Shaping a nanobody against a CHRD domain-containing protein

The target was a CHRD domain-containing protein from Chitinophagaceae. Its binding site spanned several strands, with exposed small polar and aromatic side chains, and an adjoining loop.

Target sequence: MFQRLTFTVLSVAALAAASCKKSQETVTYAGNNLPLTASQVVPVPASPSPATGNINASYDNTSRTLSYSVTWANTTDSVTSIRVYGPAEAGFQGALVQQFPFNTPAVGTPPRRKSGSFSQTLAVDNTVVKENELLAGLFYVQVFTKASTSVPELRGQILLQRSN

Starting nanobody: QVQLVESGGGLVQAGGSLRLSCAASGFIFSFEEMGWYRQAPGKEREFVAAILPGGGLTYYADSVKGRFTISRDNAKNTVYLQMNSLKPEDTAVYYCAVEISSSSTTADGKIYWGQGTQVTVSS

Predicted structure:
């Protein structure tokens, strides 16, 4: 009798109803046009670079992934790497978390990587990068040039605010 | 997936103007460098203009400086190329482009291309 197969339909409806409850809880955060400056470098340079830059960032607690972009202009030499550090407050040094060297030559147009952009993600795993420390602004970007592999030209804290 | 759709090309007299648009999707538009390239028949694709995310810093090929203006509208996920004082040598297919980081270990990016829009400048 094929009429017994209709009883399984009721079970499917119950499962569908249970699954609808879980979708409400995403909290989003953003940092827009955050300053990337020489004066944030630790220790503060005696002759700070006139270079400028910014950070844009977004985070949500469902993906647990920070997305960010870095721009810079008028660095003293070509940018050679972008790095993320933390946890540390402004004025203090943290540990290296991410490092991204440029492997391609700084040639052609636009100008020889004295101005440019970079984008990447950072996983929030609650071991290396703790969500509460990220949301407290304790992670920061540093920009390195040919002038030094160990002394950054620019620094900026990743400051997030709830956006929803 | 990255999608870039150019529009606004056409036929125009020398000395005239056109405005190209590129609608973008599949990435965080406000985070990425956007650009315009062009390719004339029998020539290699060449850089025209770029606009950085954030502060909107711009770059131009020498051949278009003072005549072309790149801009972006992050609310509309759109990049524009205003082309003024057009010359016959500006005749080309114009491509919208985005440079996105493509490596988990380097800062180097990959360029993604639109399908292009034809611009023809008659004398």
């Amino acid at each position: 009798m094929f009429q017994r197969l209709t009883f399984t339909v009721l079970s499917v409806a119950a499962l569908a109803a249970a699954s609808c409850k879980k979708s409400q809880e995403t909290v989003t955060y953003a940092g827009n046009n955050l300053p990337l400056t020489a004066s944030q470098v630790v220790p503060v340079p005696a002759s700070p670079s006139p270079a400028t830059g910014n950070i844009n960032a977004s985070y949500d607690n469902t993906s647990r992934t920070l997305s960010y972009s870095v721009t810079w202009a008028n660095t003293t030499d070509s940018v050679t790497s972008i790095r993320v550090y933390g946890p540390a407050e402004a004025g203090f040094q943290g540990a290296l978390v991410q490092q991204f060297p440029f492997n391609t030559p700084a040639v052609g147009t636009p100008p020889r990587r004295k101005s440019g952009s970079f984008s990447q993600t950072l996983a929030v795993d609650n071991t290396v990068v703790k969500e509460n420390e990220l949301l407290a602004g304790l992670f920061y970007v540093q920009v390195f040039t040919k002038a030094s592999t160990s002394v950054p030209e620019l620094r900026g804290q990743i400051l997030l605010q709830r956006s929803n | 997936q990255v999608q870039l759709v150019e529009s606004g090309g056409g036929l125009v007299q020398a000395g005239g103007s056109l405005r190209l648009s590129c609608a973008a999707s599949g990435f965080i538009f406000s985070f990425e460098e956007m650009g315009w390239y062009r390719q004339a028949p029998g020539k290699e694709r060449e850089f025209v203009a770029a606009i950085l995310p954030g502060g909107g810093l711009t770059y131009y090929a020498d051949s278009v400086k003072g005549r072309f203006t790149i801009s972006r509208d992050n609310a509309k996920n759109t990049v524009y190329l205003q082309m003024n004082s057009l010359k016959p040598e500006d005749t080309a297919v114009y491509y919208c482009a985005v440079e996105i980081s493509s490596s988990s270990t380097t800062a180097d990016g990959k360029i993604y291309w639109g399908q292009g829009t034809q611009v023809t400048v008659s004398s």

Residues are numbered sequentially along each chain, not by an antibody convention. All structures and binding outcomes here were computed, and none was measured. Each round made replacements in the running best, initially the starting nanobody.

In round 1, S101D was predicted to be very harmful to binding. The binder's S101, in CDR3, had hydrogen-bonded to the backbone of target S119, whereas the variant had no reliable pose. Aspartate is larger, charged and unable to donate a hydrogen bond, so it may have been a poor fit against the strand.

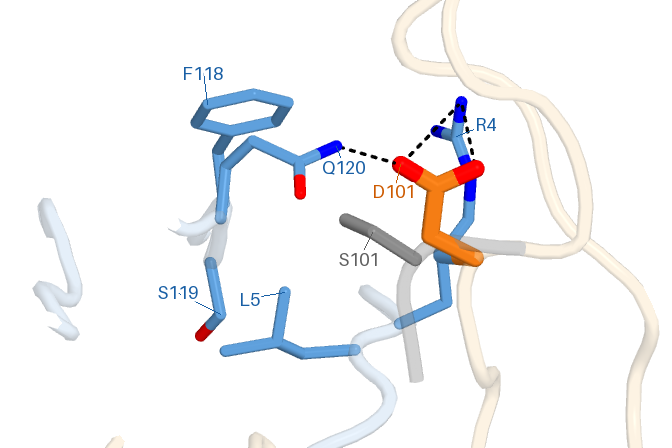
S101D beside target F118, S119 and Q120, with the old side chain gray, the new one orange and target residues blue. Dashes in these pictures mark polar contacts in a single prediction; a bond that most other predictions lack is treated as absent in the text.

With E32D in round 2, the modelled complex was likely much looser than with the running best. The binder's E32, in CDR1, had hydrogen-bonded to target S119, and the variant could not be placed with confidence. Aspartate keeps the charge but is one methylene shorter, suggesting that reach mattered.

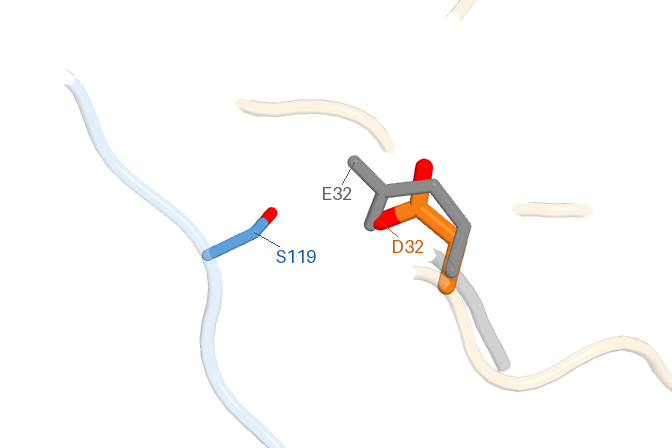
E32D near target S119.

Variant F31L/S101G/T106N behaved in the predictions of round 3 as a severely compromised binder. F31, in CDR1, had lain against target N56, A57, S67, Y68 and S69, while T106, in CDR3, only grazed the region of target P101. The replacements removed a ring and the hydroxyl of binder S101 together, and with no dependable pose their effects could not be separated.

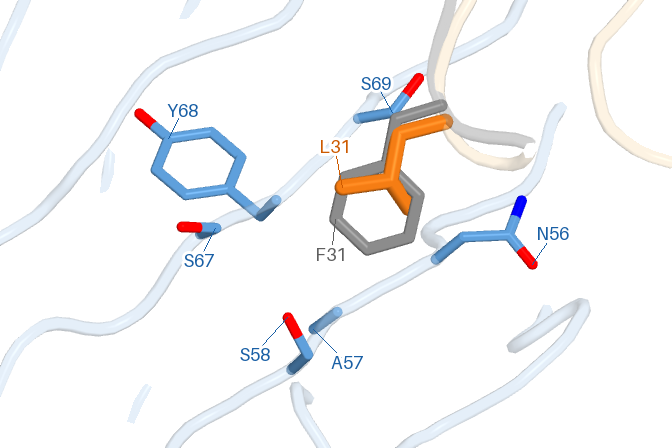
F31L among target N56, A57, S67, Y68 and S69.

For F31L/L57Y/S104T in round 4, the computed binding outlook was strongly negative. Binder L57, in CDR2, had brushed target A73 and S115, and binder S104, in CDR3, had brushed target F100 and Q120. No convincing complex emerged. The loss of the F31 ring, shared with the previous round, was a suspect, though added bulk elsewhere could have contributed.

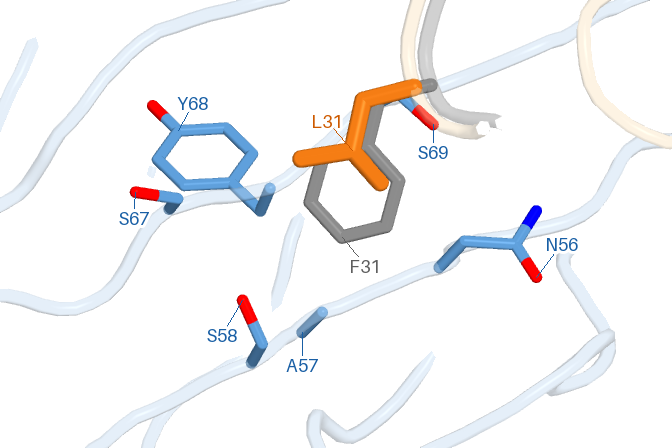
F31L facing target N56, S58, Y68 and S69.

With F31L alone in round 5, affinity was predicted to fall sharply. The pose was again uncertain, so this replacement was sufficient to account for the two preceding results. Leucine is hydrophobic too, but its branched tip probably could not cover the target strands as a flat ring did.

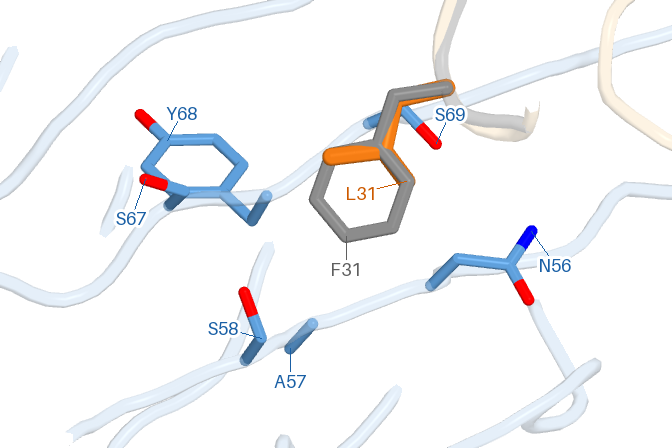
F31L over target N56, A57, S67 and S69.

In round 6, E99Y/T106S/I111Y was predicted to benefit binding, and it became the running best. All three lay in CDR3. Binder positions 99 and 111 made no steady target contact before or after, and S106 skimmed target F100, P101, N103 and F118 as threonine had. The contacts did not explain the gain, and no single replacement could be credited.

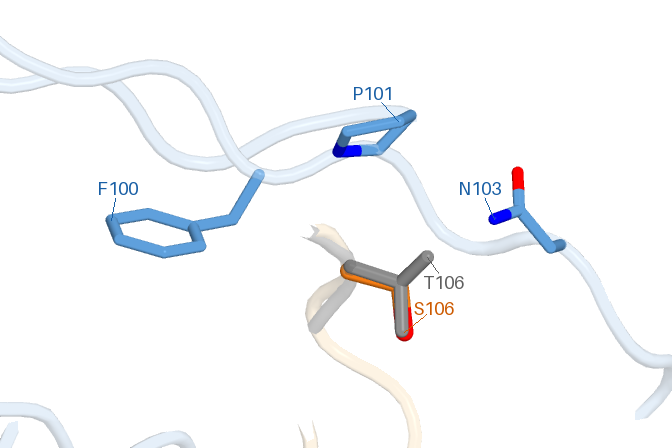
T106S near target F100, P101 and N103.

The complex bearing P53Y in round 7 was expected to be far looser than with the running best. Binder P53, in CDR2, had rested on target T71 and S117, and the tyrosine variant found no settled position. A large ring may have crowded the strands, or the loop may have needed proline's rigidity.

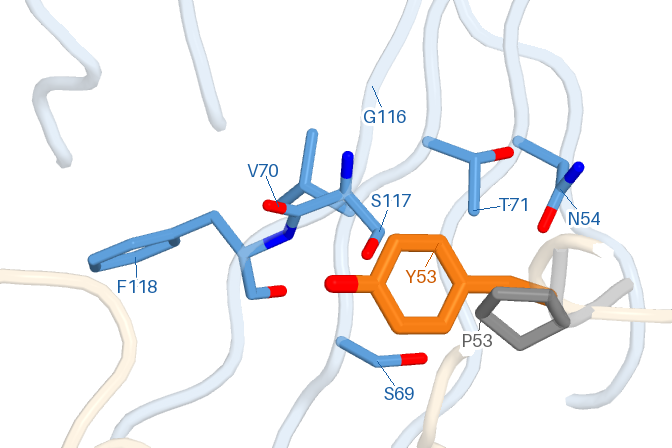
P53Y beside target T71, G116 and S117.

In round 8, variant S104L was modelled as a much poorer binder. The serine had made only glancing contact with target F100 and Q120, yet the leucine variant lacked a credible pose. Light contact evidently did not guarantee spare room, and a small polar residue may have supported the shape of CDR3.

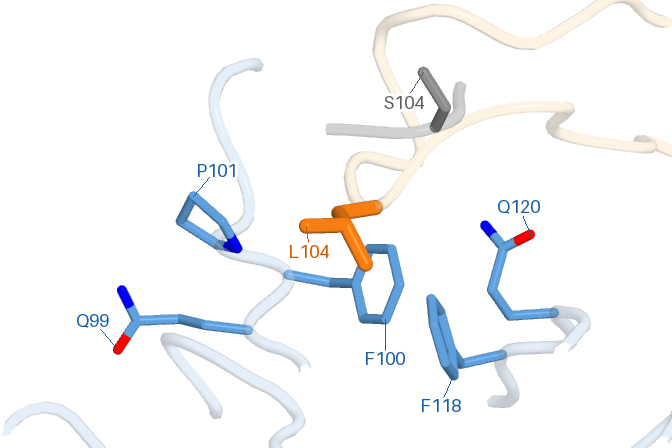
S104L near target F100, F118 and Q120.

The predicted outlook for L52A/P53A/S101L in round 9 was very unfavorable. Binder L52 had covered target G116, P53 had met target T71 and S117, and S101 had packed against target F118 while bonding to the S119 backbone. No trustworthy pose remained. Trimming CDR2 and exchanging a hydroxyl for hydrophobic bulk were both plausible causes.

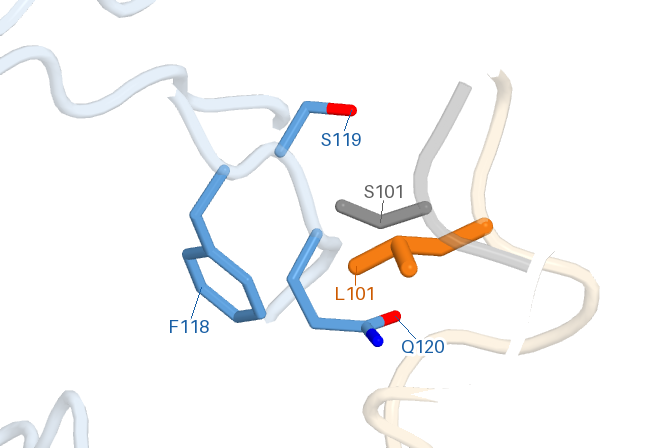
S101L beside target F118, S119 and Q120.

With I100Y/S106G/A107G in round 10, affinity was expected to drop steeply. Binder I100 had no lasting target contact and S106 only light ones, but A107 had nestled against target F100, F102 and F118 and shared a backbone hydrogen bond with target P101. The variant could not be reliably positioned. Adjacent glycines may have loosened CDR3 while removing a useful methyl group, although the tyrosine was not ruled out.

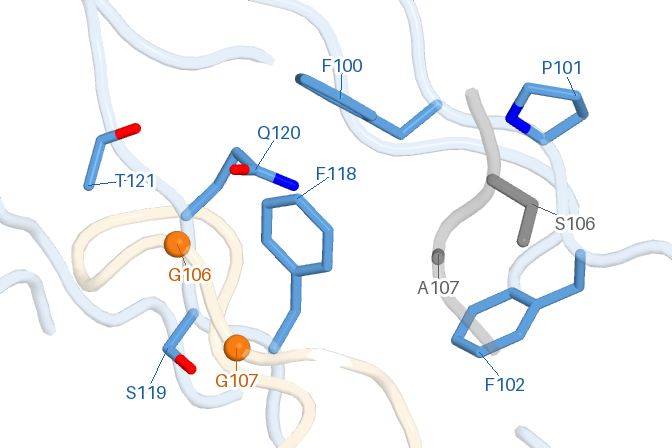
A107G and S106G near target F100, P101, F102 and F118.

In round 11, I28Y/F31L/L52H was computed to be highly detrimental to binding. Binder I28, in CDR1, had just reached target S67, and L52 had lain on target G116. The pose became uncertain, but F31L had already done that alone, so little could be learned about its companions.

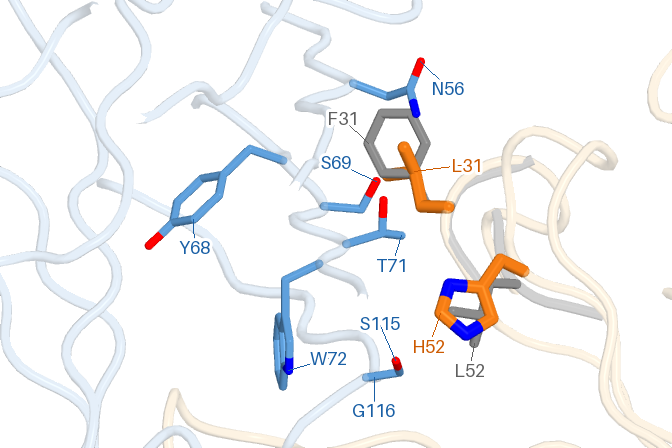
F31L and L52H with target N56, Y68, S69 and G116.

With A107P in round 12, the predicted complex was likely much looser than with the running best, and it had no well-defined arrangement. Proline lacks an amide hydrogen and restricts the backbone. It could therefore have disrupted both the hydrogen bond to target P101 and the fit that alanine had found among the target's phenylalanines.

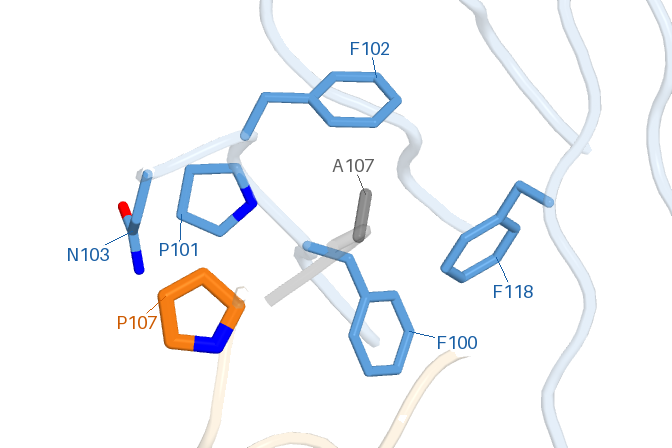
A107P among target F100, P101, F102 and F118.

Variant G55D/S106A/A107N, in round 13, was predicted to be a badly weakened binder and gave no reliable pose. Binder G55, in CDR2, had only skirted target N33 and N54, and S106 was also peripheral. Asparagine at binder position 107 brought a larger, polar group to an aromatic patch. That fitted a preference for alanine there, though this round could not isolate it.

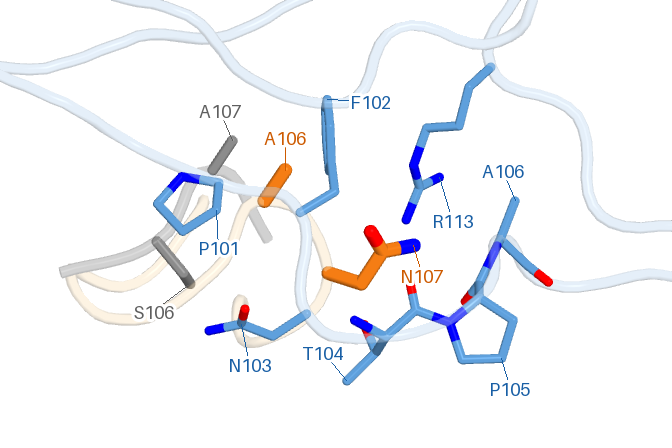
A107N and S106A near target P101, F102 and N103.

For Y59F in round 14, the computed binding outlook was positive, and the variant became the running best. The binder's tyrosine, in CDR2, had both packed against and hydrogen-bonded to target S115. Phenylalanine gave up the bond, kept the packing and also lay against target R112. The hydroxyl was apparently dispensable, and its removal may have let the ring settle against the arginine.

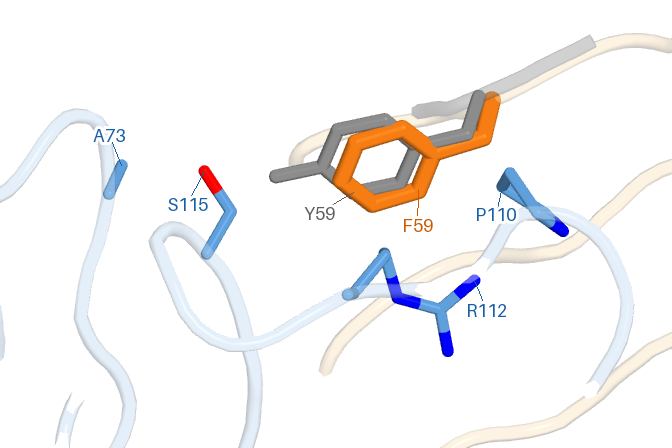
Y59F with target P110, R112 and S115.

With L57I in round 15, predicted affinity stayed about the same, and the running best was retained. Leucine had grazed target A73 and S115, and isoleucine grazed target T71, W72 and A73. Moving the branch point seemed to matter little at this edge of the interface.

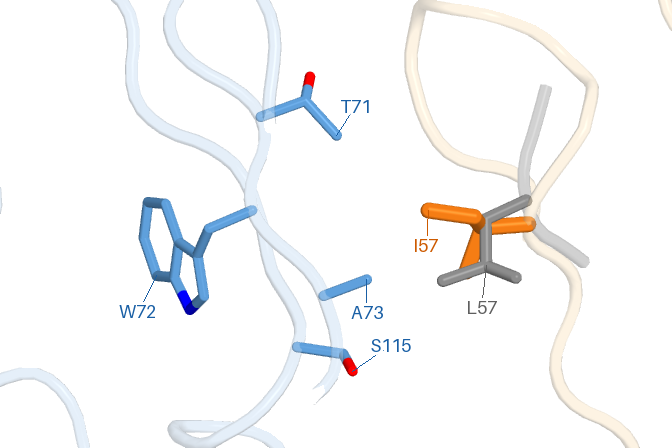
L57I near target T71, W72, A73 and S115.

In round 16, F59V/S104T/D108E was predicted to harm binding. Valine lost the ring's packing on target R112 and S115 and only brushed P110, while threonine at binder position 104 still touched target F100 lightly. In CDR3, E108 kept aspartate's packing on target F102 and its hydrogen bonds to target N103 and T104, but lost a salt bridge to target R113. New contacts from binder E33 to target S117, and from binder Y99 and Y111 to target R112, did not compensate. The missing ring was a plausible but unproven cause.

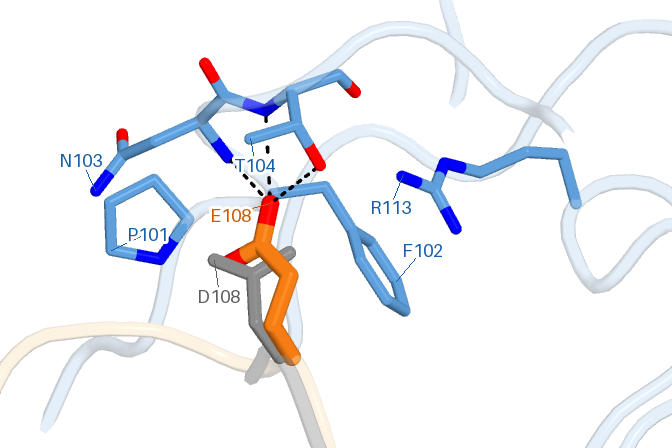
D108E beside target F102, N103, T104 and R113.

The modelled complex bearing L57I/S102E/D108L in round 17 was likely tighter, and this variant became the running best. Binder I57 remained peripheral, and E102, in CDR3, came just within reach of target Q120, where serine had made no steady contact. L108 gave up all of aspartate's hydrogen bonds and its salt bridge, merely grazing target T109.

Elsewhere, the salt bridge from binder E33 and the packing of binder F59 both moved from target R112 to R113. Binder Y99 gained contact with target P110, while framework residue F47 left target T109. The target loop seemed to have settled differently, perhaps repaying the lost bonds. Since L57I alone had been neutral, S102E, D108L or both were the likelier source of the gain.

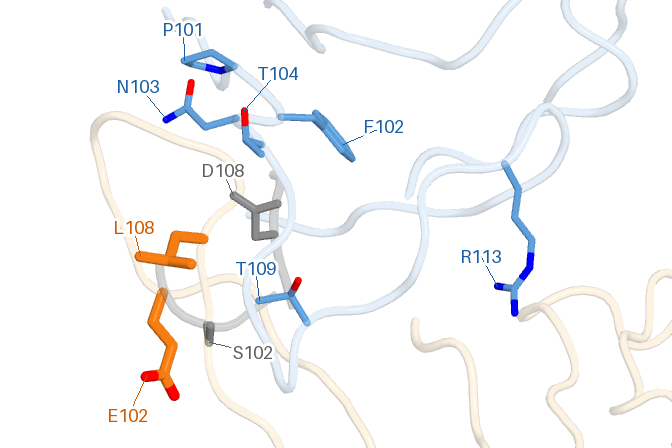
D108L and S102E, with target F102, N103, T104, T109 and R113.

In round 18, variant F59Q behaved in the model as a greatly compromised binder and was set aside. The ring had packed against target R113 and S115, whereas glutamine scarcely reached R113. Binder Y111 also lost its packing on target T109 and P110. A flat, nonpolar face at binder position 59 thus appeared to help hold the neighboring interface together.

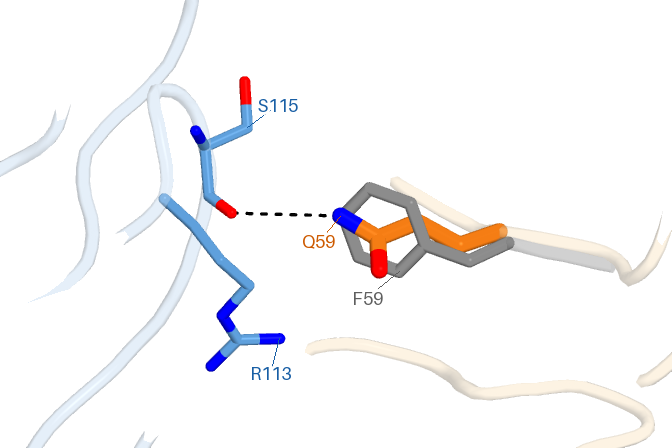
F59Q beside target R113 and S115.

The best design overall came from round 17 and carried L57I/Y59F/E99Y/S102E/T106S/D108L/I111Y. It was predicted to bind far better than the starting nanobody, with a confidently modelled interface.

Final nanobody: QVQLVESGGGLVQAGGSLRLSCAASGFIFSFEEMGWYRQAPGKEREFVAAILPGGGITFYADSVKGRFTISRDNAKNTVYLQMNSLKPEDTAVYYCAVYISESSTSALGKYYWGQGTQVTVSS

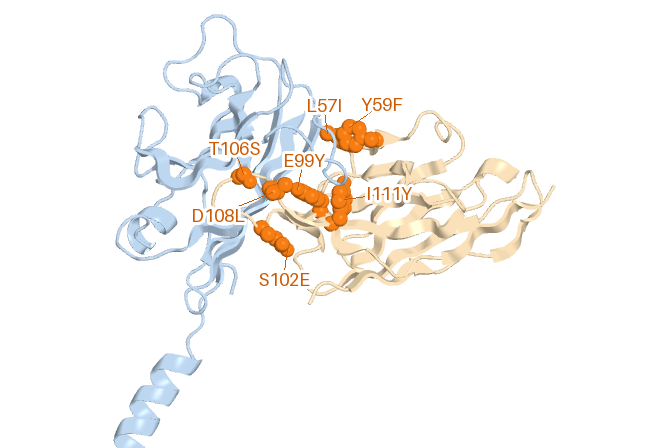
The whole final complex, with the target pale blue, the binder pale orange and side chains that differ from the start as orange spheres.

Along the target's strands, the predictions favored an aromatic ring at binder position 31, over target N56, A57 and S67 to S69, and a glutamate at 32, long enough to reach target S119. They favored compact proline at 53 against target S117, beside L52 on target G116. In CDR3, the preference was for small residues: serine at 101 against target F118, serine at 104, and alanine at 107, with its methyl among the target's phenylalanines and its backbone bonded to target P101.

At the target's loop, the predictions favored phenylalanine at binder position 59, against target R113 and S115. The best model also paired binder E33 with target R113 and laid Y99 and Y111 over target T109 and P110, though these were never tested singly. The changes to avoid were removing the rings at binder positions 31 and 59, shortening E32, adding charge at 101 or bulk at 53 or 104, and putting proline at 107. Hydrogen bonds from the side chains at 59 and 108, by contrast, could be given up in designs predicted to bind better.